# A nanobody against MinC from Megamonas

The surface covered by this nanobody is a patch of loops and neighbouring strands on the probable septum site-determining protein MinC from Megamonas. The sequence used may represent one domain of that protein.

Target sequence: MNELITFKGSNDGLILVITKKANFNQIKEALSKKLASCSNFFEDNTTISLKDDKFSQEEQNILADILKQYQLNLKIVAVDKTATNQHCSAQNPPLIIKRTVRGGEEIFSKGSIVIEGNVNPGAKIIAGGNIDIHGHCRGIVYAGAYGDINSYIIADKLSPLQIRIAHLIARAPDNSENITDNKKSSTPEKAIICDNTIILEPFNREN

Starting nanobody: QVQLQESGGGLVQAGGSLRLSCAASGNISSIIGMGWYRQAPGKEREFVAAIFIGGNTYYADSVKGRFTISRDNAKNTVYLQMNSLKPEDTAVYYCASFPTDYWGQGTQVTVSS

A model of the two together, with the target as the first chain:
């Protein structure tokens, strides 16, 4: 049976290979199962290299945390195979909107969307990938609309009427607007799926 | 625009089975996934199951192993096979489309103890 996750030996240690296309959650689950079935095969603090660098920094961190539970370290090996291969630059870039999205407008992209402005009440942003708002979000935002549960939403101030990521919907309850207004809560926020629930976490744009 | 039509709800004894159907019509080329949500009296609507183009499926923890979502692409119809039903599965079940925000009318499922 072909497994989604396999480890290959090399002169430089072990290499984590993803053998077929899968969404990040499938890779995450497969890695956990693989480690549980073969954790006694590895010495503590063994470094596992990942040659395929198509994971976001957040996804890489999650994989590293999984490996660390088994006292293993993740190393991302950059693959500089395409300095002369210009086909890779033709990927779907994010849609960039350099203005405020007003009420009644709907912005849609199959990929990611970057808004350099506010998203006003009554506006709707739908992205197949991620949504990054450099402003105050008060509209409806829908990331991962094609079922990508690893998509996220970032805003400088995240006060949306509704957040959707893939199949999940989160609405602000009426009393959630009673959250104490705190000047220190002006940091950007990121919405993600965690354990079948949409959660908000602080986000530091300086990185 | 898209229309979603649910069917298959009803009354069933605990431990029984039901199969819900959701047929999509209209501008169906804009639909990339479909799912089921449910709402019990006095509770918020909650996710049950979803299926996306390419066959990826997702389930709420409370139904995993008991419910199966499937799709007939030729009929543009999504099915929810519900086995080992429990009284806490009693709710109005709604079909919804992705990424468009269309919902069916809901179908009542009642599981007697």
């Amino acid at each position: 049976m072909n497994e989604l996750i396999t480890f290959k030996g090399s002169n430089d240690g072990l290499i984590l290979v993803i053998t077929k296309k899968a969404n990040f959650n499938q890779i995450k689950e497969a890695l956990s199962k693989k480690l549980a079935s073969c954790s006694n095969f590895f010495e503590d603090n063994t470094t596992i290299s990942l040659k395929d660098d198509k994971f976001s920094q957040e996804e890489q961190n999650i994989l590293a945390d999984i490996l660390k539970q088994y006292q293993l370290n993740l190393k991302i090996v950059a693959v500089d195979k395409t300095a002369t291969n210009q086909h890779c630059s033709a990927q779907n870039p994010p849609l960039i909107i350099k203005r405020t999205v007003r009420g009644g407008e709907e912005i849609f992209s199959k990929g990611s969307i970057v808004i350099e402005g506010n998203v006003n009440p009554g506006a709707k942003i739908i992205a197949g990938g991620n949504i990054d708002i450099h402003g105050h979000c008060r509209g409806i935002v829908y990331a991962g609309a094609y079922g990508d549960i690893n998509s996220y939403i970032i805003a400088d101030k995240l006060s949306p009427l509704q957040i959707r990521i893939a199949h999940l919907i989160a609405r602000a309850p009426d009393n959630s607007e009673n959250i104490t207004d705190n000047k220190k809560s002006s940091t950007p926020e990121k919405a993600i799926i965690c354990d079948n629930t949409i959660i908000l976490e602080p986000f530091n744009r300086e990185n | 625009q898209v229309q979603l039509q649910e069917s298959g709800g009803g009354l069933v004894q605990a431990g029984g089975s039901l199969r819900l159907s959701c047929a999509a019509s209209g501008n169906i080329s804009s639909i990339i996934g479909m799912g089921w949500y449910r709402q019990a009296p006095g509770k918020e609507r909650e996710f049950v199951a979803a299926i996306f183009i390419g066959g990826n499926t997702y389930y709420a923890d409370s139904v995993k192993g008991r419910f199966t979502i499937s799709r007939d692409n030729a009929k543009n119809t999504v099915y929810l096979q519900m086995n080992s039903l429990k009284p806490e599965d009693t709710a109005v079940y709604y079909c919804a489309s992705f990424p468009t925000d269309y919902w069916g009318q809901g179908t009542q499922v009642t599981v007697s103890s």

Numbering is sequential along each chain and follows no antibody scheme. Every structure and outcome here was computed, and none was checked by experiment.

At the start, the target's Y146 lay against binder I32 and F52, and its H167 was surrounded by binder F47, F52, Y58 and F98. Binder Y37, Y58 and D61 formed hydrogen bonds to the target, while D101 made a salt bridge with target R164. Each variant was built on, and compared with, the best design so far, called the template.

## 1. I32→Y and F98→Y

The prediction for I32→Y in CDR1 with F98→Y in CDR3 was that binding went up. The tyrosines kept their predecessors' partners, target Y146 and H167 respectively. The binder shifted, bringing F52 against target A166 and P99 against target Y142, while framework residues Y37, F47 and W103 lost packing with target L168 and I169. Neither mutation could be credited alone, and both entered the template.

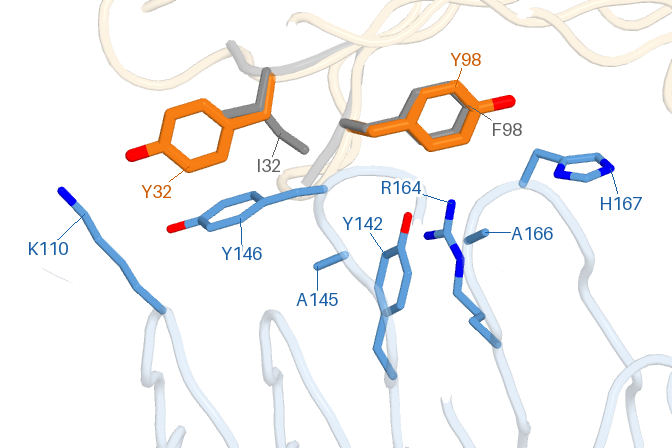
I32→Y and F98→Y near target Y146 and H167, with the old binder laid onto the new pose; old side chains are gray, new ones orange and target residues blue. Throughout, dashed lines are the polar contacts of just the one model drawn; only those that persist from model to model count as bonds in the text.

## 2. Y98→I

According to the prediction, Y98→I made the binder much worse at holding the target. Y98 had rested against target H167, whereas the variant could not be placed reliably. A branched aliphatic side chain probably made a poor substitute for a flat ring beside the histidine. The template kept Y98.

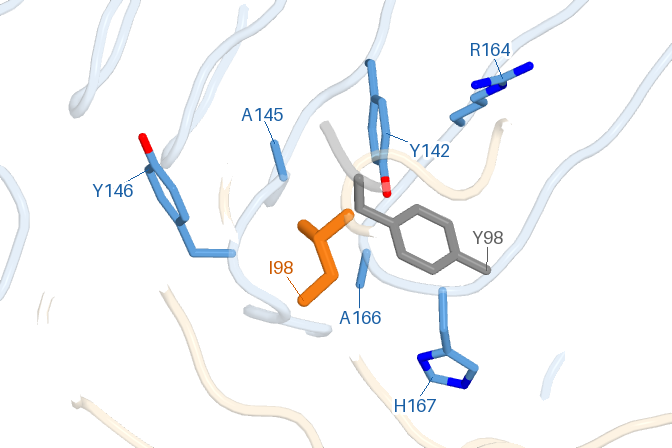
Y98→I with target Y142, R164 and H167.

## 3. G54→Y

With G54→Y in CDR2, the computed outcome for binding was an improvement. Glycine had only grazed target F7, but tyrosine reached target F7, L14 and Y146, plausibly covering exposed nonpolar surface. The pose also moved: binder I53 met target Y146, N56 hydrogen-bonded to the backbone of target G147, and N73 met target F41. Y54 was carried forward.

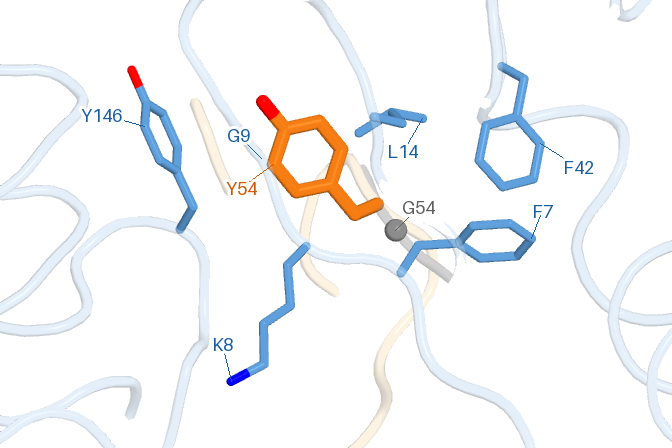
G54→Y with target F7, L14 and Y146.

## 4. Y58→L

Y58→L in CDR2 was likely a large setback. The tyrosine had lain against target I149 and H167 and hydrogen-bonded to the backbone of target G147. Leucine offered neither ring nor hydroxyl, which may explain why no dependable binding arrangement emerged. The template was unchanged.

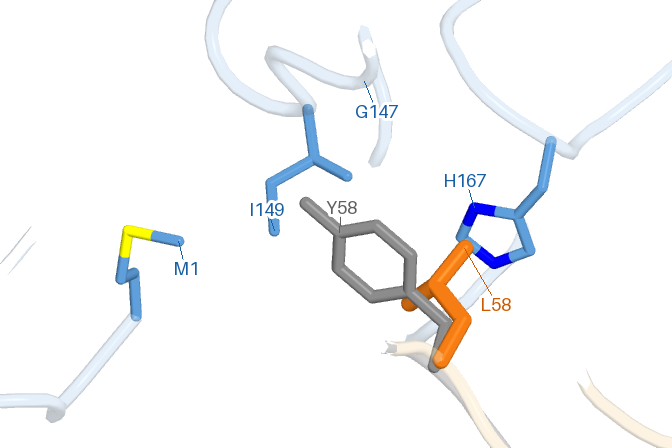
Y58→L, laid onto the earlier design's pose, with target G147, I149 and H167.

## 5. Y58→L and P99→D

For Y58→L combined with P99→D in CDR3, the call was that predicted binding fell sharply. The placement of the binder was again uncertain. P99 had contacted target I126 and Y142, unpromising neighbours for a carboxylate, but Y58→L alone had already caused a large decline, so the aspartate's effect could not be judged. Neither was kept.

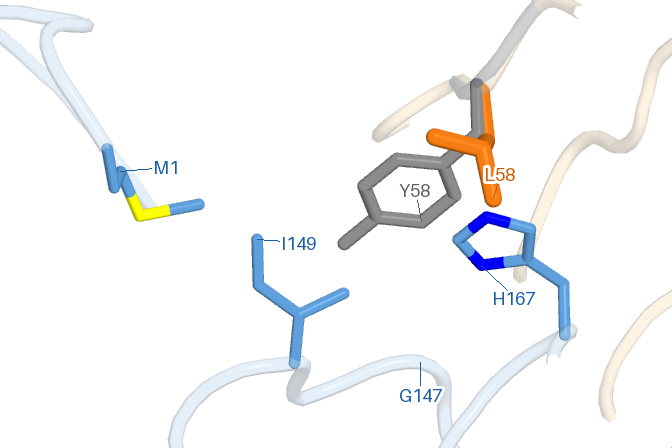
Y58→L from the double variant, laid onto the earlier design's pose, with target G147, I149 and H167.

## 6. I53→L

I53→L in CDR2 left the modelled binder worse at holding the target. Isoleucine had sat against target Y146, whereas leucine merely brushed target F41. Since the two are isomers, the position of the branch probably mattered more than hydrophobicity. I53 stayed.

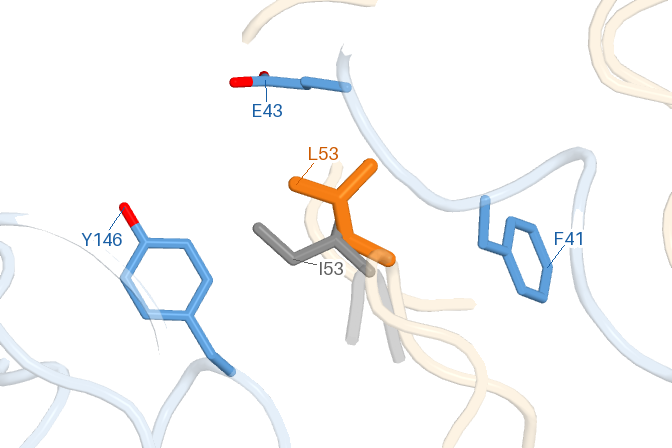
I53→L with target F41, E43 and Y146.

## 7. D101→G

The mutation D101→G was made in CDR3, and the predicted result was a decline in binding. The salt bridge to target R164 gave way to a marginal contact. Losing the charge pair was the simplest explanation, although glycine may also have loosened the loop. The aspartate was retained.

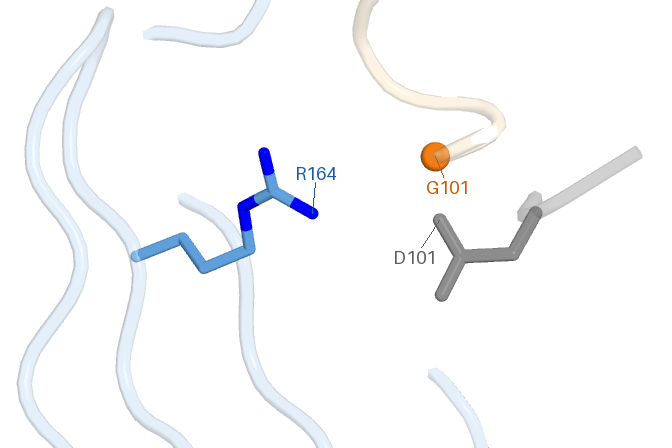
D101→G with target R164.

## 8. Y58→F

Y58→F was likely a setback. Phenylalanine still lay against target I149 and H167 and touched G147, but without a hydroxyl it lost the hydrogen bond to the G147 backbone. The decline was milder than with leucine, suggesting that both ring and hydroxyl contributed in this template. Y58 remained.

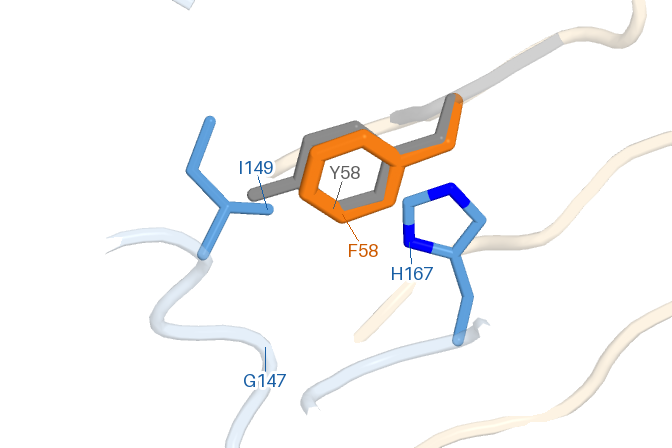
Y58→F with target G147, I149 and H167, the old binder laid onto the new pose.

## 9. Y98→L

The forecast for Y98→L was that binding went down. Leucine gave up the contact with target H167 and made only a glancing one with target Y142. It did less harm than isoleucine, but both results pointed to a preference for an aromatic side chain here. The variant was set aside.

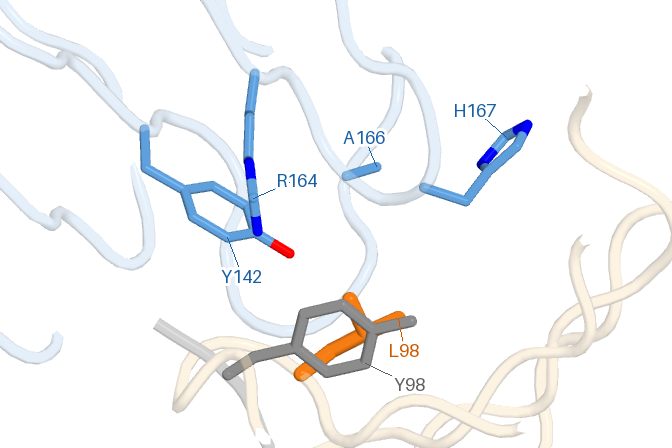
Y98→L with target Y142, R164 and H167.

## 10. Y54→F and P99→F

According to the model, Y54→F with P99→F weakened the binder's hold. F54 kept target F7, L14 and Y146, added target F42, and formed a hydrogen bond from its backbone to target K34. F99 kept target I126 but exchanged Y142 for F108. Elsewhere, binder Y98 gained target Y142 and binder N73 lost target F41. These contacts did not explain the decline or assign it to either mutation, and both were dropped.

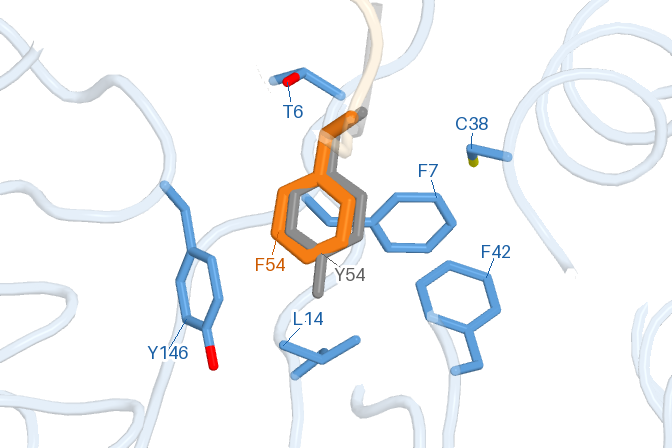
Y54→F with target F7, L14, F42 and Y146, the old binder laid onto the new pose.

## 11. Y32→L and N56→I

Y32→L and N56→I were introduced together, and the computed outcome was a steep decline in binding. Y32 had contacted target F108 and Y146, and N56 had hydrogen-bonded to the backbone of target G147. The variant had no trustworthy fit to the target. Losing the ring, the amide or both could have been responsible. The template stood.

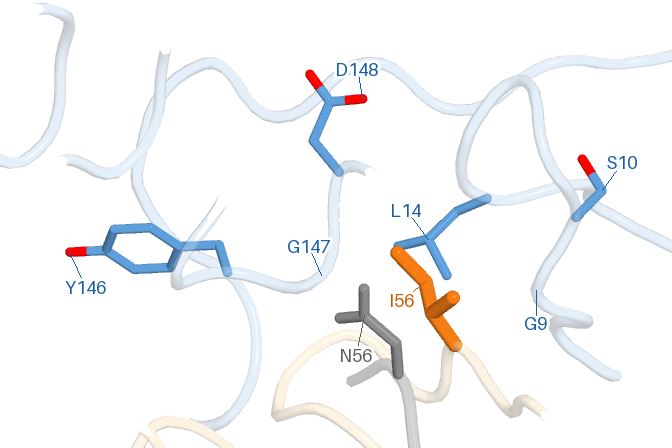
N56→I with target Y146, G147 and D148.

## 12. G55→Y

G55→Y in CDR2 was expected to be a setback. Glycine had lightly touched target K34 and C38, and tyrosine found no lasting partner. The binder shifted, and its N73 left target F41. The added bulk may have disturbed a loop conformation that glycine permitted, so G55 was kept.

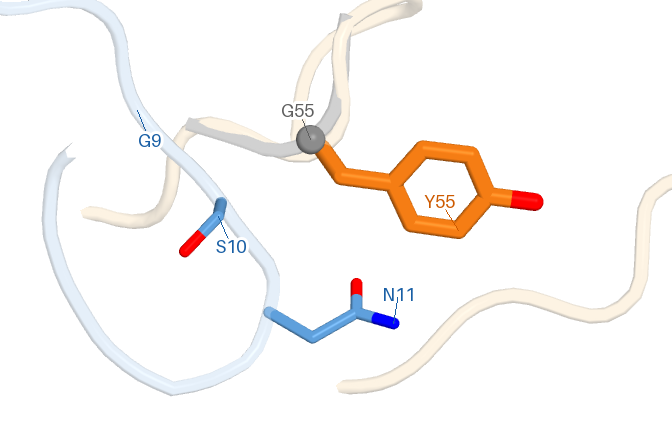
G55→Y with target G9, S10 and N11, the old binder laid onto the new pose.

## 13. Y54→R and Y58→N

The call for Y54→R with Y58→N was that predicted binding dropped steeply. The mutations removed the rings lying against target F7, L14 and Y146 and against target I149 and H167, and no convincing complex was obtained. Polar replacements may have suited these surfaces poorly, but their separate effects were unknown. Neither was adopted.

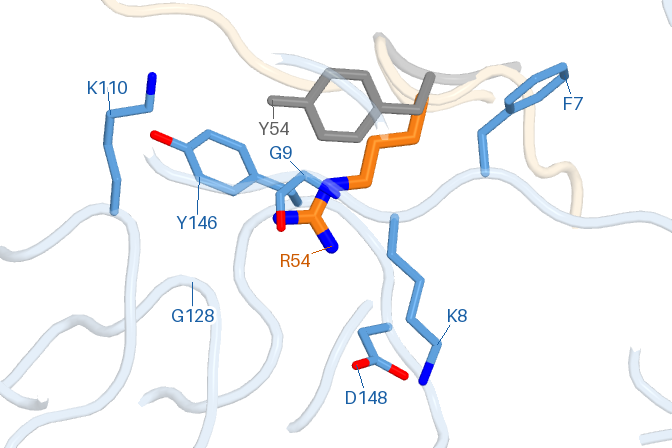
Y54→R, laid onto the earlier design's pose, with target F7, G9 and Y146.

## 14. Y54→N

By the prediction, Y54→N made the binder worse at holding the target. Asparagine still touched target F7, met G147, and hydrogen-bonded to the backbones of target Y146 and G147, but it lost the packing with L14 and Y146. In this pose, the new polar bonds apparently did not repay the lost nonpolar contact. Y54 stayed.

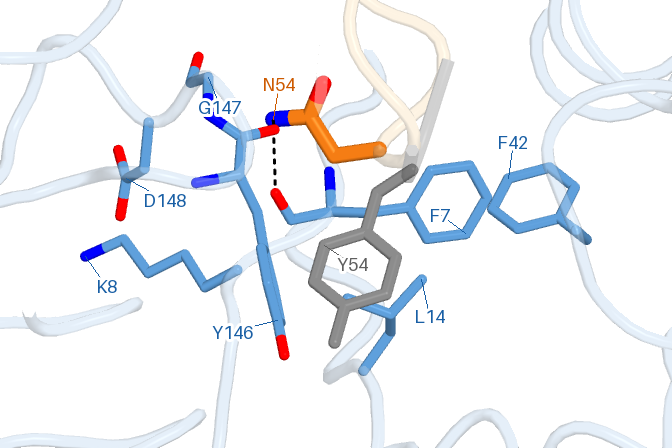
Y54→N with target F7, L14, Y146 and G147.

## 15. F52→Y

When F52→Y was made in CDR2, the modelled outcome for binding was an improvement. The ring left target A166 but kept Y146, G147 and H167, and it now hydrogen-bonded to both the backbone and side chain of H167. The added hydroxyl probably supplied a polar anchor while preserving the aromatic fit.

The pose shifted as well. Binder Y37 and F47 regained target I169 and L168, and binder A50 reached H167. Binder Y32 lost target F108, while I53 and Y54 lost target Y146. This variant became the template.

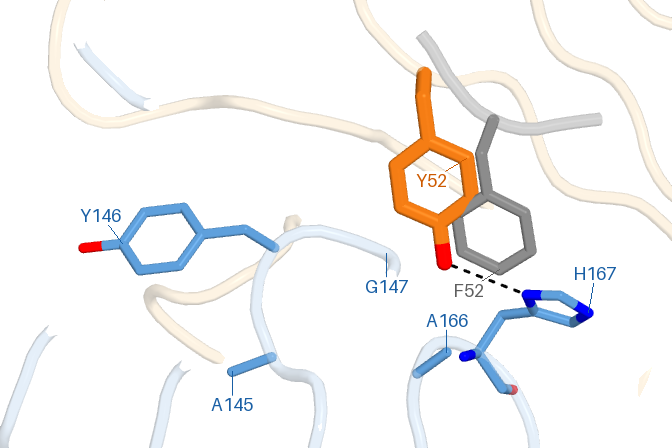
F52→Y with target Y146, G147, A166 and H167.

## 16. Y54→G

Y54→G was likely a wash. In the shifted pose, tyrosine had contacted target G9, L14 and F42, whereas glycine made a hydrogen bond from its backbone to target K34. The ring's earlier advantage seemed to depend on the pose, and may have faded once Y52 was present. With no clear gain, the template kept Y54.

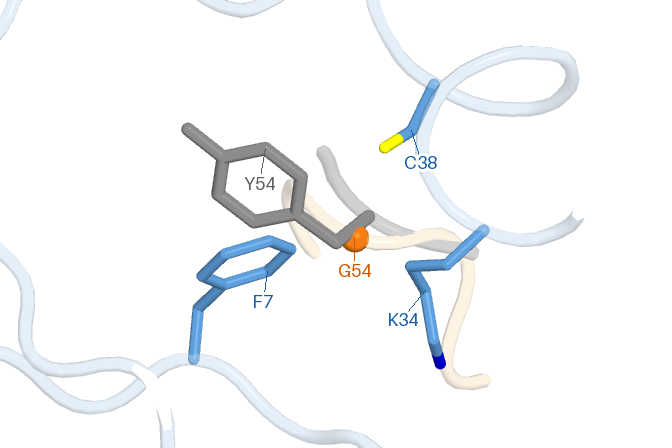
Y54→G with target F7, K34 and C38, the old binder laid onto the new pose.

## 17. Y58→R

For Y58→R, the prediction was that binding went down sharply. Y58 no longer hydrogen-bonded to target G147 in this template, but it still lay against target I149 and H167. With arginine, the binder's position could not be established. A flexible, charged side chain presumably could not replace the ring there, and the mutation was discarded.

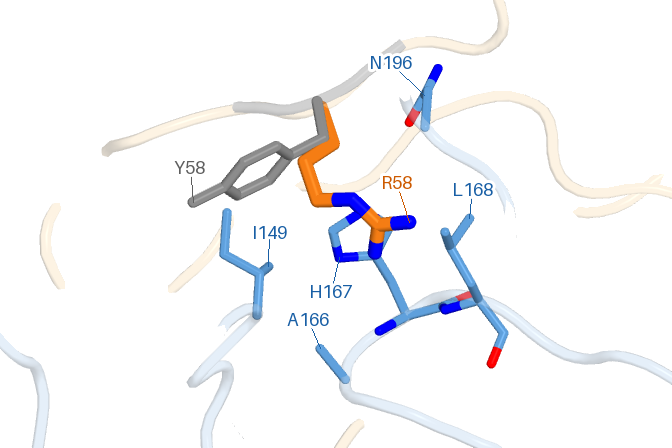
Y58→R, laid onto the earlier design's pose, with target I149, H167 and L168.

## The resulting design

The best design was variant 15, carrying I32→Y, F52→Y, G54→Y and F98→Y. It was predicted to bind far better than the starting nanobody, although confidence in its interface was only moderate.

Final nanobody: QVQLQESGGGLVQAGGSLRLSCAASGNISSIYGMGWYRQAPGKEREFVAAIYIYGNTYYADSVKGRFTISRDNAKNTVYLQMNSLKPEDTAVYYCASYPTDYWGQGTQVTVSS

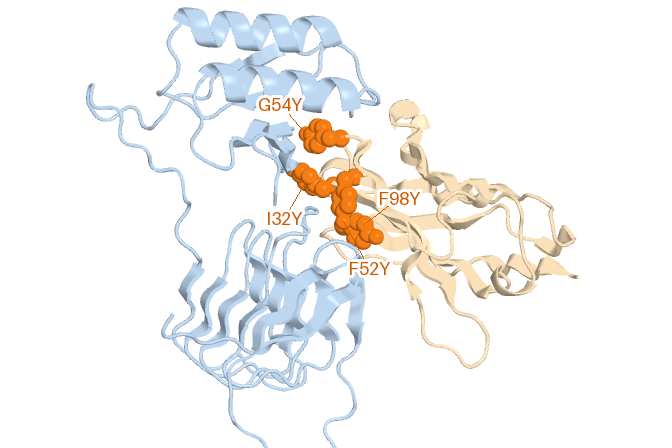
The whole final complex, with the target pale blue, the binder pale orange and the side chains that differ from the start as orange spheres.

## What this target wants from a binder

The predictions favored aromatic side chains around target H167 and Y146. That meant tyrosine at binder position 52, able to hydrogen-bond to H167, tyrosine at 58 against I149 and H167, and a ring at 98. Tyrosine at 32 lay against Y146, though its contribution was never isolated. An acidic side chain was favored at binder position 101, where aspartate finally paired with target K124 and R164. Binder Y37, F47 and W103 covered target L168 and I169, and the backbone of binder Y59 bonded to target N196, but these positions were not varied.

The predictions argued against aliphatic replacements at binder positions 58 and 98, arginine or phenylalanine at 58, and glycine at 101. In the earlier pose they also disfavored leucine at 53, asparagine at 54 and a bulky ring at 55. Once Y52 was in place, position 54 accepted tyrosine or glycine about equally.